The target is a cupredoxin from Pleosporales.

Target sequence: MFSSTLVALAALPLAFAQYYPQANATSTYAPSASGTAAPAVQTVTVGLGGLIFTPDTIHAKAGEKIAFEFYPKNHSVVQADFDNPCNPSDNAIFSGFFPTTAPGPNEKTFEITVKDDKPIWLYCAALLPSPHCAQGMVAVINPP

Starting nanobody, numbered sequentially along the chain like the target: EVQLVESGGGLVQAGGSLRLSCVASGITLSSDWIAWYRQPPGNERDWVATIGGSKTFYADSVKGRFTVSRDNAKNTLYLQMNSLEPEDTATYYCWDALYEIWGQGTLVTVSS

All structures and outcomes described here are computational predictions about the binding interface, not measurements.

The first mutant changes binder Phe57 to Ala in CDR2 and Ala97 to Ser in CDR3. Phe57 rests against target Pro88 and Phe94, and Ala97 against target Phe97. The pair is predicted to be very harmful, and no reliable binding pose emerges. Both substitutions reduce nonpolar character where the binder meets target rings, so either could be responsible.

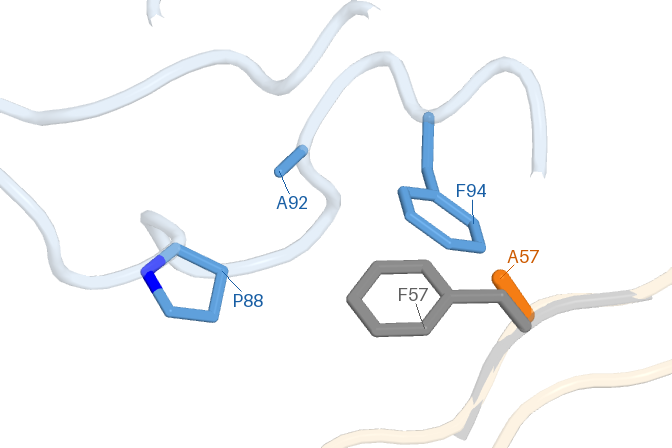
Phe57 to Ala overlaid on the earlier pose near target Pro88, Ala92 and Phe94, with the old side chain gray, the new one orange and target residues blue. Here and below, any dashes link polar atoms that lie close in one sampled model; some don't hold up in repeat predictions, and the text doesn't count them.

Again from the starting design, Gly52 goes to Asn and Phe57 to Tyr. Gly52, in CDR2, only grazes target Pro88, while Phe57 lies on that proline and Phe94. This mutant underperforms in silico. Asn52 adds no real contact, Tyr57 keeps Phe94 but leaves Pro88, and binder Lys55 also stops packing there. Poorer coverage of the proline is the likely cost.

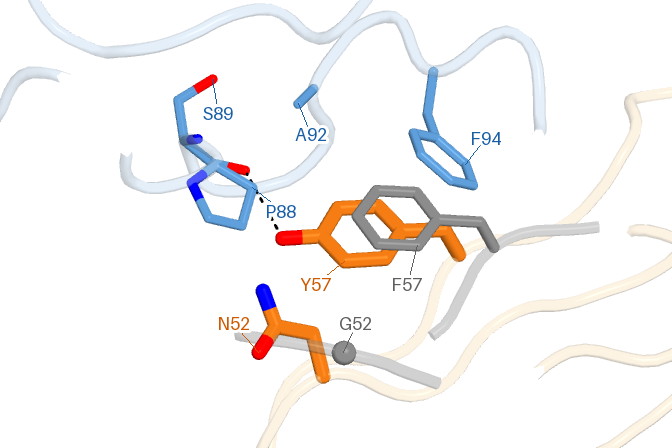
Phe57 to Tyr and Gly52 to Asn, with target Pro88, Ser89, Ala92 and Phe94.

Three CDR2 substitutions come together: Gly52 to Ser, Gly53 to Leu and Phe57 to Thr. Both glycines brush target Pro88, and Phe57 spans Pro88 and Phe94. The mutant underperforms badly in silico and cannot be placed with confidence. Threonine is probably too short to replace the ring, though losing two flexible glycines may also matter.

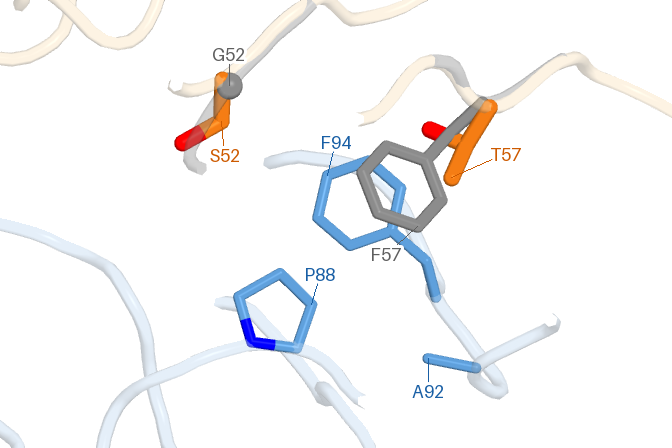
Phe57 to Thr and Gly52 to Ser, superimposed on the earlier pose beside target Pro88, Ala92 and Phe94.

Leu98 to Ala alters a CDR3 residue that sits against target Leu127. It is predicted to be very helpful, and this mutant becomes the best design so far. Ala98 makes only glancing contact with target Leu127 and Leu128. Since less contact does better here, the leucine may have been keeping CDR3 from settling against the target.

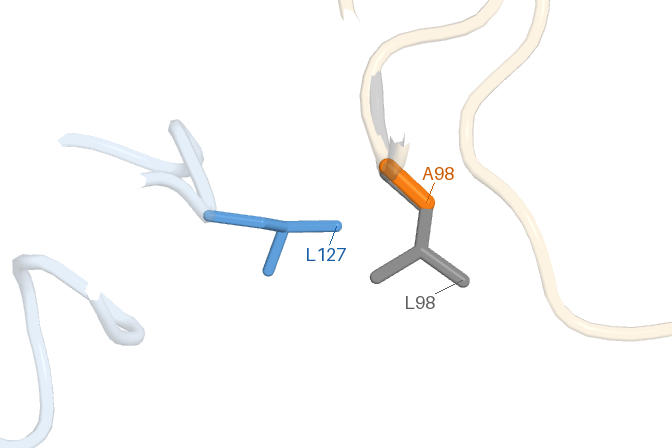
Leu98 to Ala beside target Leu127.

With Ala98 in place, Trp33 goes to Ser. This CDR1 tryptophan contacts target Pro88, Phe94, Phe97 and Ala125. The substitution is predicted to be highly harmful, leaving no dependable pose. A small polar side chain presumably cannot fill the broad nonpolar space that the indole occupies.

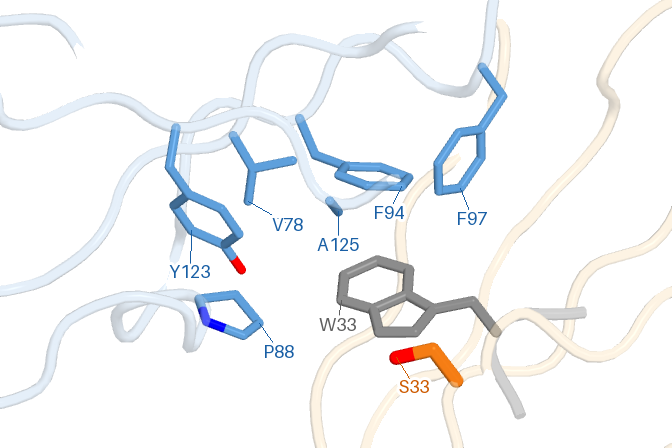
Trp33 to Ser among target Val78, Pro88, Phe94, Phe97, Tyr123 and Ala125.

Phe57 to Lys changes the binder ring that covers target Pro88 and Phe94, this time alone. The mutant falls far below the best design so far in silico, with no credible docking arrangement. This isolates position 57 as important. Lysine lacks a flat face and would likely put a charge against nonpolar surface.

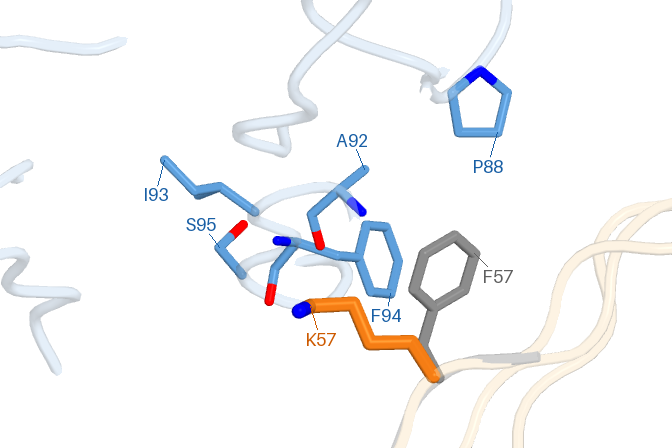
Phe57 to Lys, placed on the earlier pose with target Pro88, Ala92, Ile93, Phe94 and Ser95.

Trp33 to Pro returns to the CDR1 residue nestled among target Pro88, Phe94, Phe97 and Ala125. Large harm is predicted, and the complex has no trustworthy pose. Proline is nonpolar but compact, and it constrains the backbone. Taken with the serine result, this suggests that the site needs the reach of a large ring.

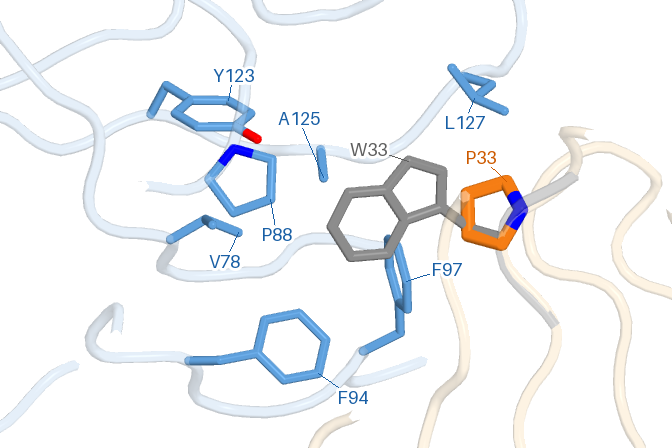
Trp33 to Pro on the earlier pose, with target Val78, Pro88, Phe94, Phe97, Tyr123, Ala125 and Leu127.

In CDR3, Glu100 goes to Val. In the best design so far, the glutamate hydrogen-bonds to target Asn74 and lies against both Asn74 and Leu128. The mutant underperforms by a wide margin in silico. Val100 packs on target Asn74 and Pro99, and the binder shifts. Binder Trp33 gains target Val78, and the Ala97 backbone bonds to Asn74. However, the framework loses the hydrogen bond from Tyr37 to the target Phe97 backbone and the salt bridge from Asp46 to target Lys108. Relief of a like-charge pairing, binder Glu44 with target Glu107, does not compensate. Glu100 probably anchors the original orientation.

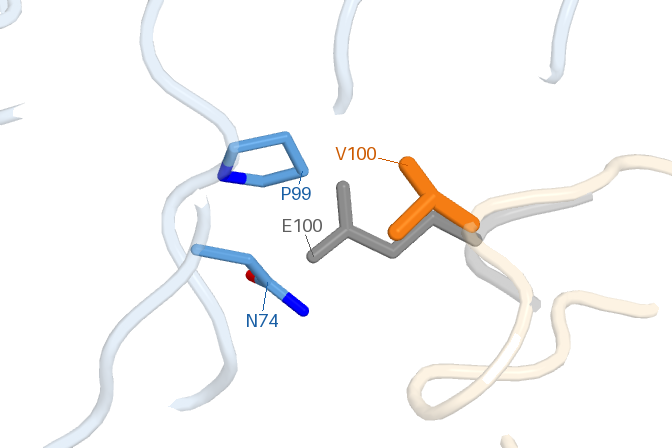
Glu100 to Val near target Asn74 and Pro99, with the old binder overlaid on the new pose.

Asp32 to Asn in CDR1 is paired with Tyr99 to Arg in CDR3. Asp32 has no stable contact, and Tyr99 just skims target Leu128. The combination is predicted to be harmful. The new residues are as peripheral as the old, but the pose moves, separating binder Trp95 from target Pro99 and binder Ala97 from target Phe97. That lost packing may be the cost, though the contacts do not explain the movement.

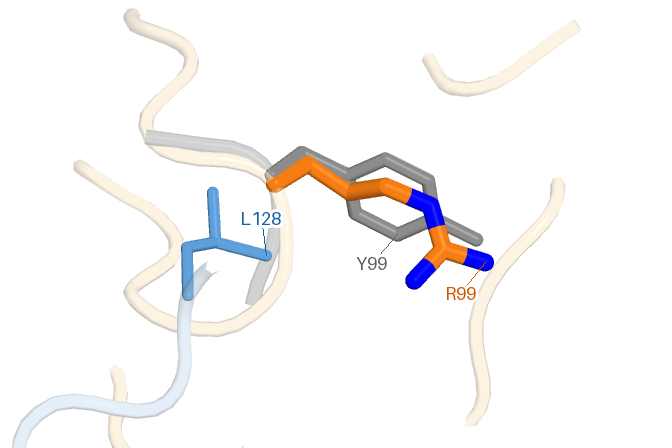
Tyr99 to Arg beside target Leu128.

Another mutant combines Phe57 to Pro with Glu100 to Asp. Phe57 covers target Pro88 and Phe94, while Glu100 bonds to target Asn74 and leans on Leu128. In silico it underperforms severely, yielding no convincing pose. Aspartate keeps the charge with less reach, and proline removes the aromatic ring, but their effects cannot be separated.

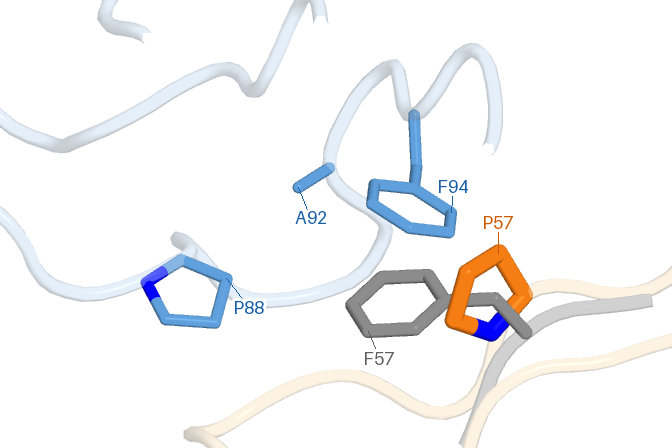
Phe57 to Pro, superimposed on the earlier pose near target Pro88, Ala92 and Phe94.

Ala98 to Trp replaces the CDR3 residue that lightly touches target Leu127 and Leu128. The prediction is that this is very harmful. Trp98 packs on Leu127, as the original leucine did, while binder Trp95 loses target Asn74 and Pro99. Bulk at 98 seems to buy a local contact at the expense of the rest of the loop.

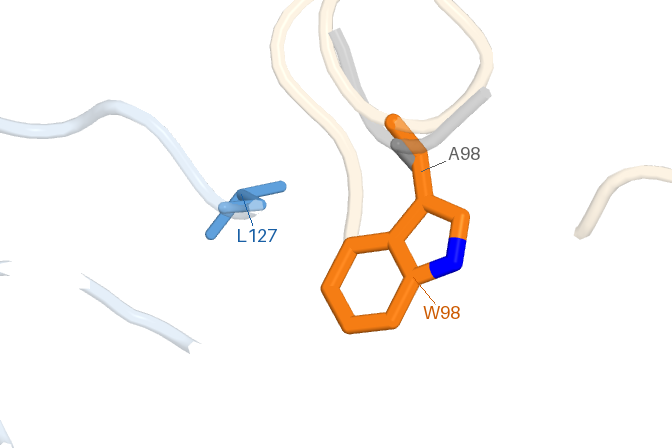
Ala98 to Trp next to target Leu127.

Gly52 to Tyr is tested with Tyr99 to Arg. Gly52 is at the fringe of target Pro88, and Tyr99 at the fringe of target Leu128. This mutant outperforms the best design so far in silico, and both substitutions are carried forward. Tyr52 now packs on Pro88, while Arg99 stays marginal. Binder Lys55 gives up packing on target Asp90 and gains a hydrogen bond to the target Ser89 backbone. Aromatic rings pair well with proline, making Tyr52 a plausible source of the gain, although it is not tested alone.

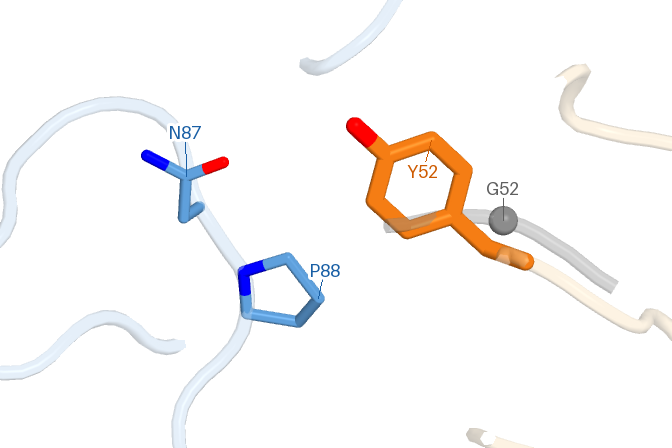
Gly52 to Tyr with target Asn87 and Pro88.

Ser31 to Tyr changes a CDR1 position with no lasting target contact. It is predicted to be harmful. Tyr31 finds no partner either. Binder Tyr52 gains a hydrogen bond to target Asn87, but binder Lys55 loses its bond to target Ser89, and binder Trp95 leaves target Pro99. The effect appears indirect, and its cause is unclear.

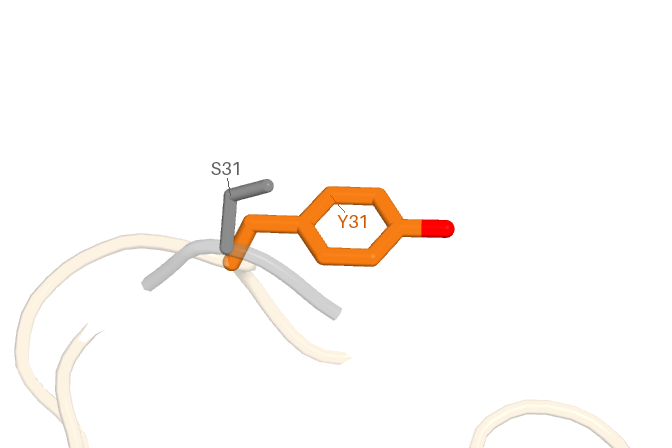
Ser31 to Tyr, with no target residue close enough to draw.

Ser30 to Gly and Asp32 to Asn in CDR1 accompany Gly53 to Arg in CDR2. None of the old residues holds a steady contact in the best design so far. Together they are predicted to be helpful, and all three are kept. Gly30 remains away from the target, Asn32 grazes target Leu127, and Arg53 grazes target Asn87. Such faint contacts explain little. Altered loop shape or a more positive charge could contribute, but no single substitution can be credited.

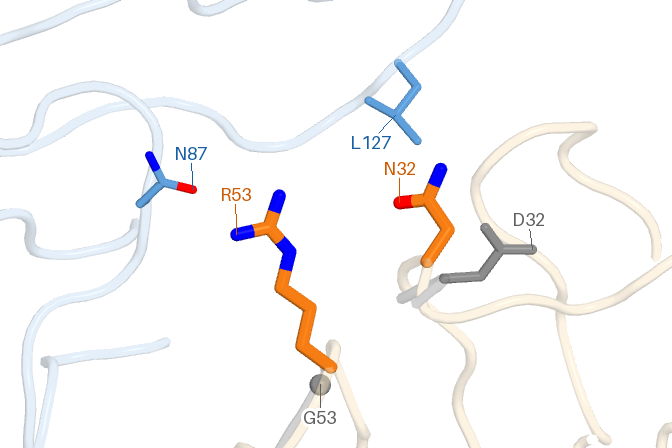
Gly53 to Arg and Asp32 to Asn, with target Asn87 and Leu127.

On this background, Phe57 goes to Ile and Glu100 to Leu. Phe57 still lies across target Pro88 and Phe94, and Glu100 still engages target Asn74 and Leu128. The mutant underperforms drastically in silico, and its pose is undetermined. Both replacements are hydrophobic, but isoleucine has no aromatic face and leucine cannot accept the hydrogen bond from Asn74. Either loss might suffice.

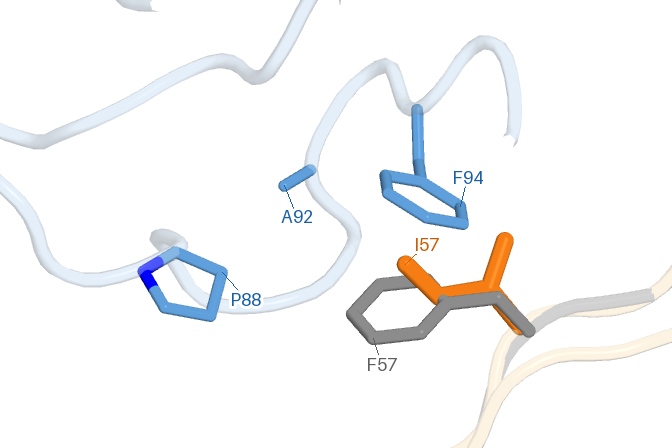
Phe57 to Ile, overlaid on the earlier pose with target Pro88, Ala92 and Phe94.

Thr56 to Glu in CDR2 is combined with Ala98 to Tyr and Glu100 to Gly. Thr56 has no regular partner, Ala98 brushes target Leu127 and Leu128, and Glu100 bonds to target Asn74 and packs on Leu128. The set is predicted to be strongly harmful. Glu56 makes no stable contact, and Gly100 loses Asn74 and scarcely reaches Leu128. Tyr98 packs on Leu127 while binder Trp95 loses target Pro99, echoing the Trp98 mutant. Crowding at 98 and the missing anchor at 100 may both contribute.

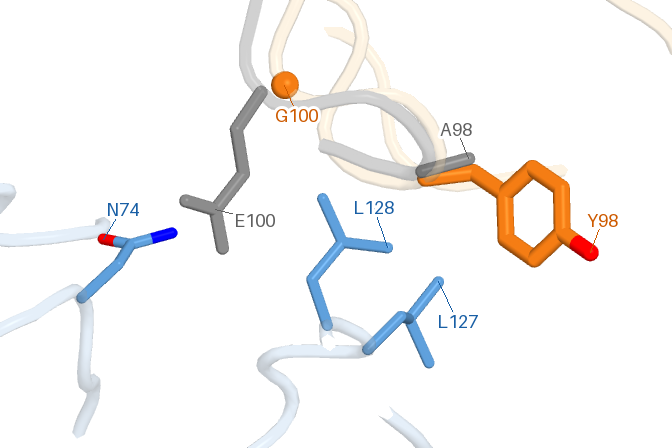
Glu100 to Gly and Ala98 to Tyr, with target Asn74, Leu127 and Leu128.

Thr50 to Ala alters a CDR2 residue lying against target Phe94. It is predicted to be harmless but no better, so Thr50 stays. Ala50 still packs on Phe94, suggesting that the threonine hydroxyl is dispensable. Elsewhere, binder Tyr52 gains a hydrogen bond to target Asn87, and binder Ala97 loses target Phe97.

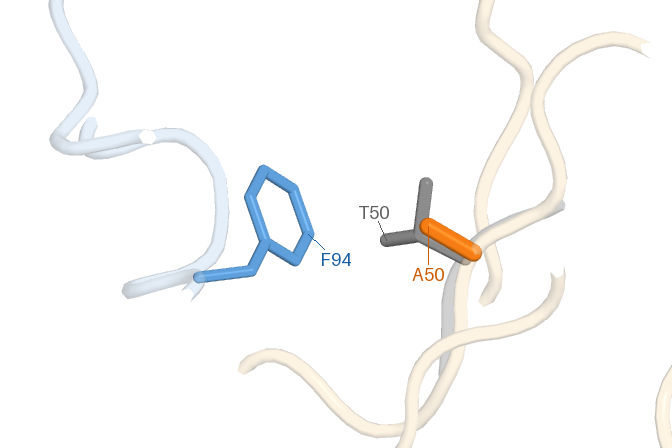
Thr50 to Ala against target Phe94.

Phe57 to Glu comes with Ala97 to Pro and Ala98 to Gly. Phe57 contacts target Pro88 and Phe94, Ala97 contacts target Phe97, and Ala98 skims target Leu127 and Leu128. This mutant greatly underperforms in silico, with no reliable placement on the target. A carboxylate is a poor match for nonpolar rings, and proline and glycine could also reshape CDR3.

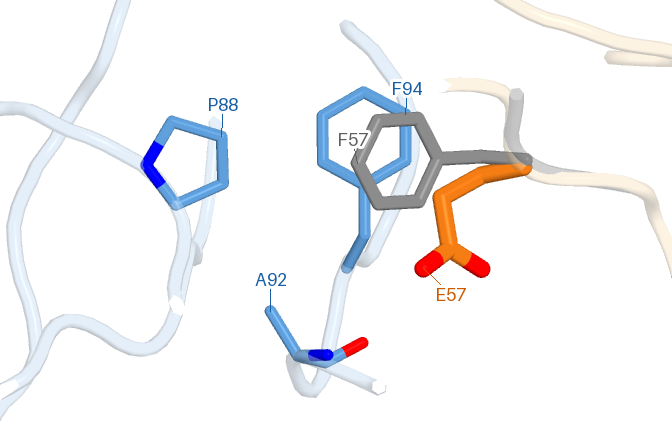
Phe57 to Glu on the earlier pose, near target Pro88, Ala92 and Phe94.

The best design overall carries Ser30 to Gly, Asp32 to Asn, Gly52 to Tyr, Gly53 to Arg, Leu98 to Ala and Tyr99 to Arg. It far outperforms the starting design in silico, and its interface is predicted with confidence.

Final sequence: EVQLVESGGGLVQAGGSLRLSCVASGITLGSNWIAWYRQPPGNERDWVATIYRSKTFYADSVKGRFTVSRDNAKNTLYLQMNSLEPEDTATYYCWDAAREIWGQGTLVTVSS

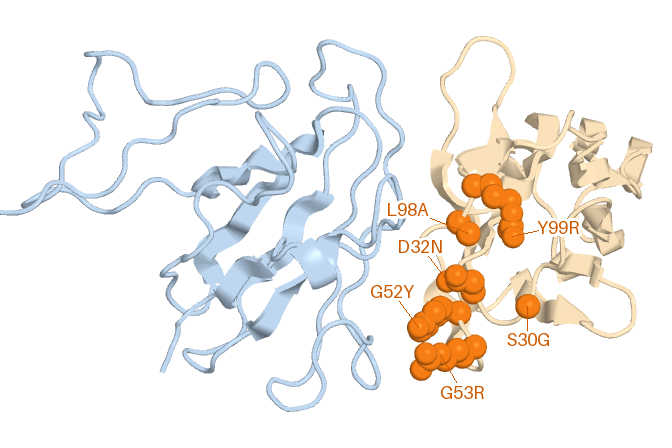
The final complex, with the target pale blue, the binder pale orange and side chains that differ from the start as orange spheres.

The predictions favor aromatic coverage of the target's nonpolar loop surface around Pro88, Phe94 and Phe97. Binder Trp33 and Phe57 are central, and every mutant replacing either does worse, including the one with Tyr57. Trp47 and Trp95 extend this packing, and Tyr52 is a plausible addition at Pro88. Small residues suit positions 50 and 97, with either threonine or alanine serving at 50.

Around that core, the favored design keeps Glu100 to hydrogen-bond with target Asn74. Binder Lys55 pairs with target Asp90 and the neighboring backbone, Asp46 with target Lys108, and Tyr37 with the target Phe97 backbone, although these three binder positions are never varied. Position 98 does best as alanine, leaving room beside target Leu127 and for binder Trp95 to reach target Pro99. The predictions argue against bulk at 98, against small, aliphatic or charged replacements for the central rings, and against giving up the polar anchor at 100.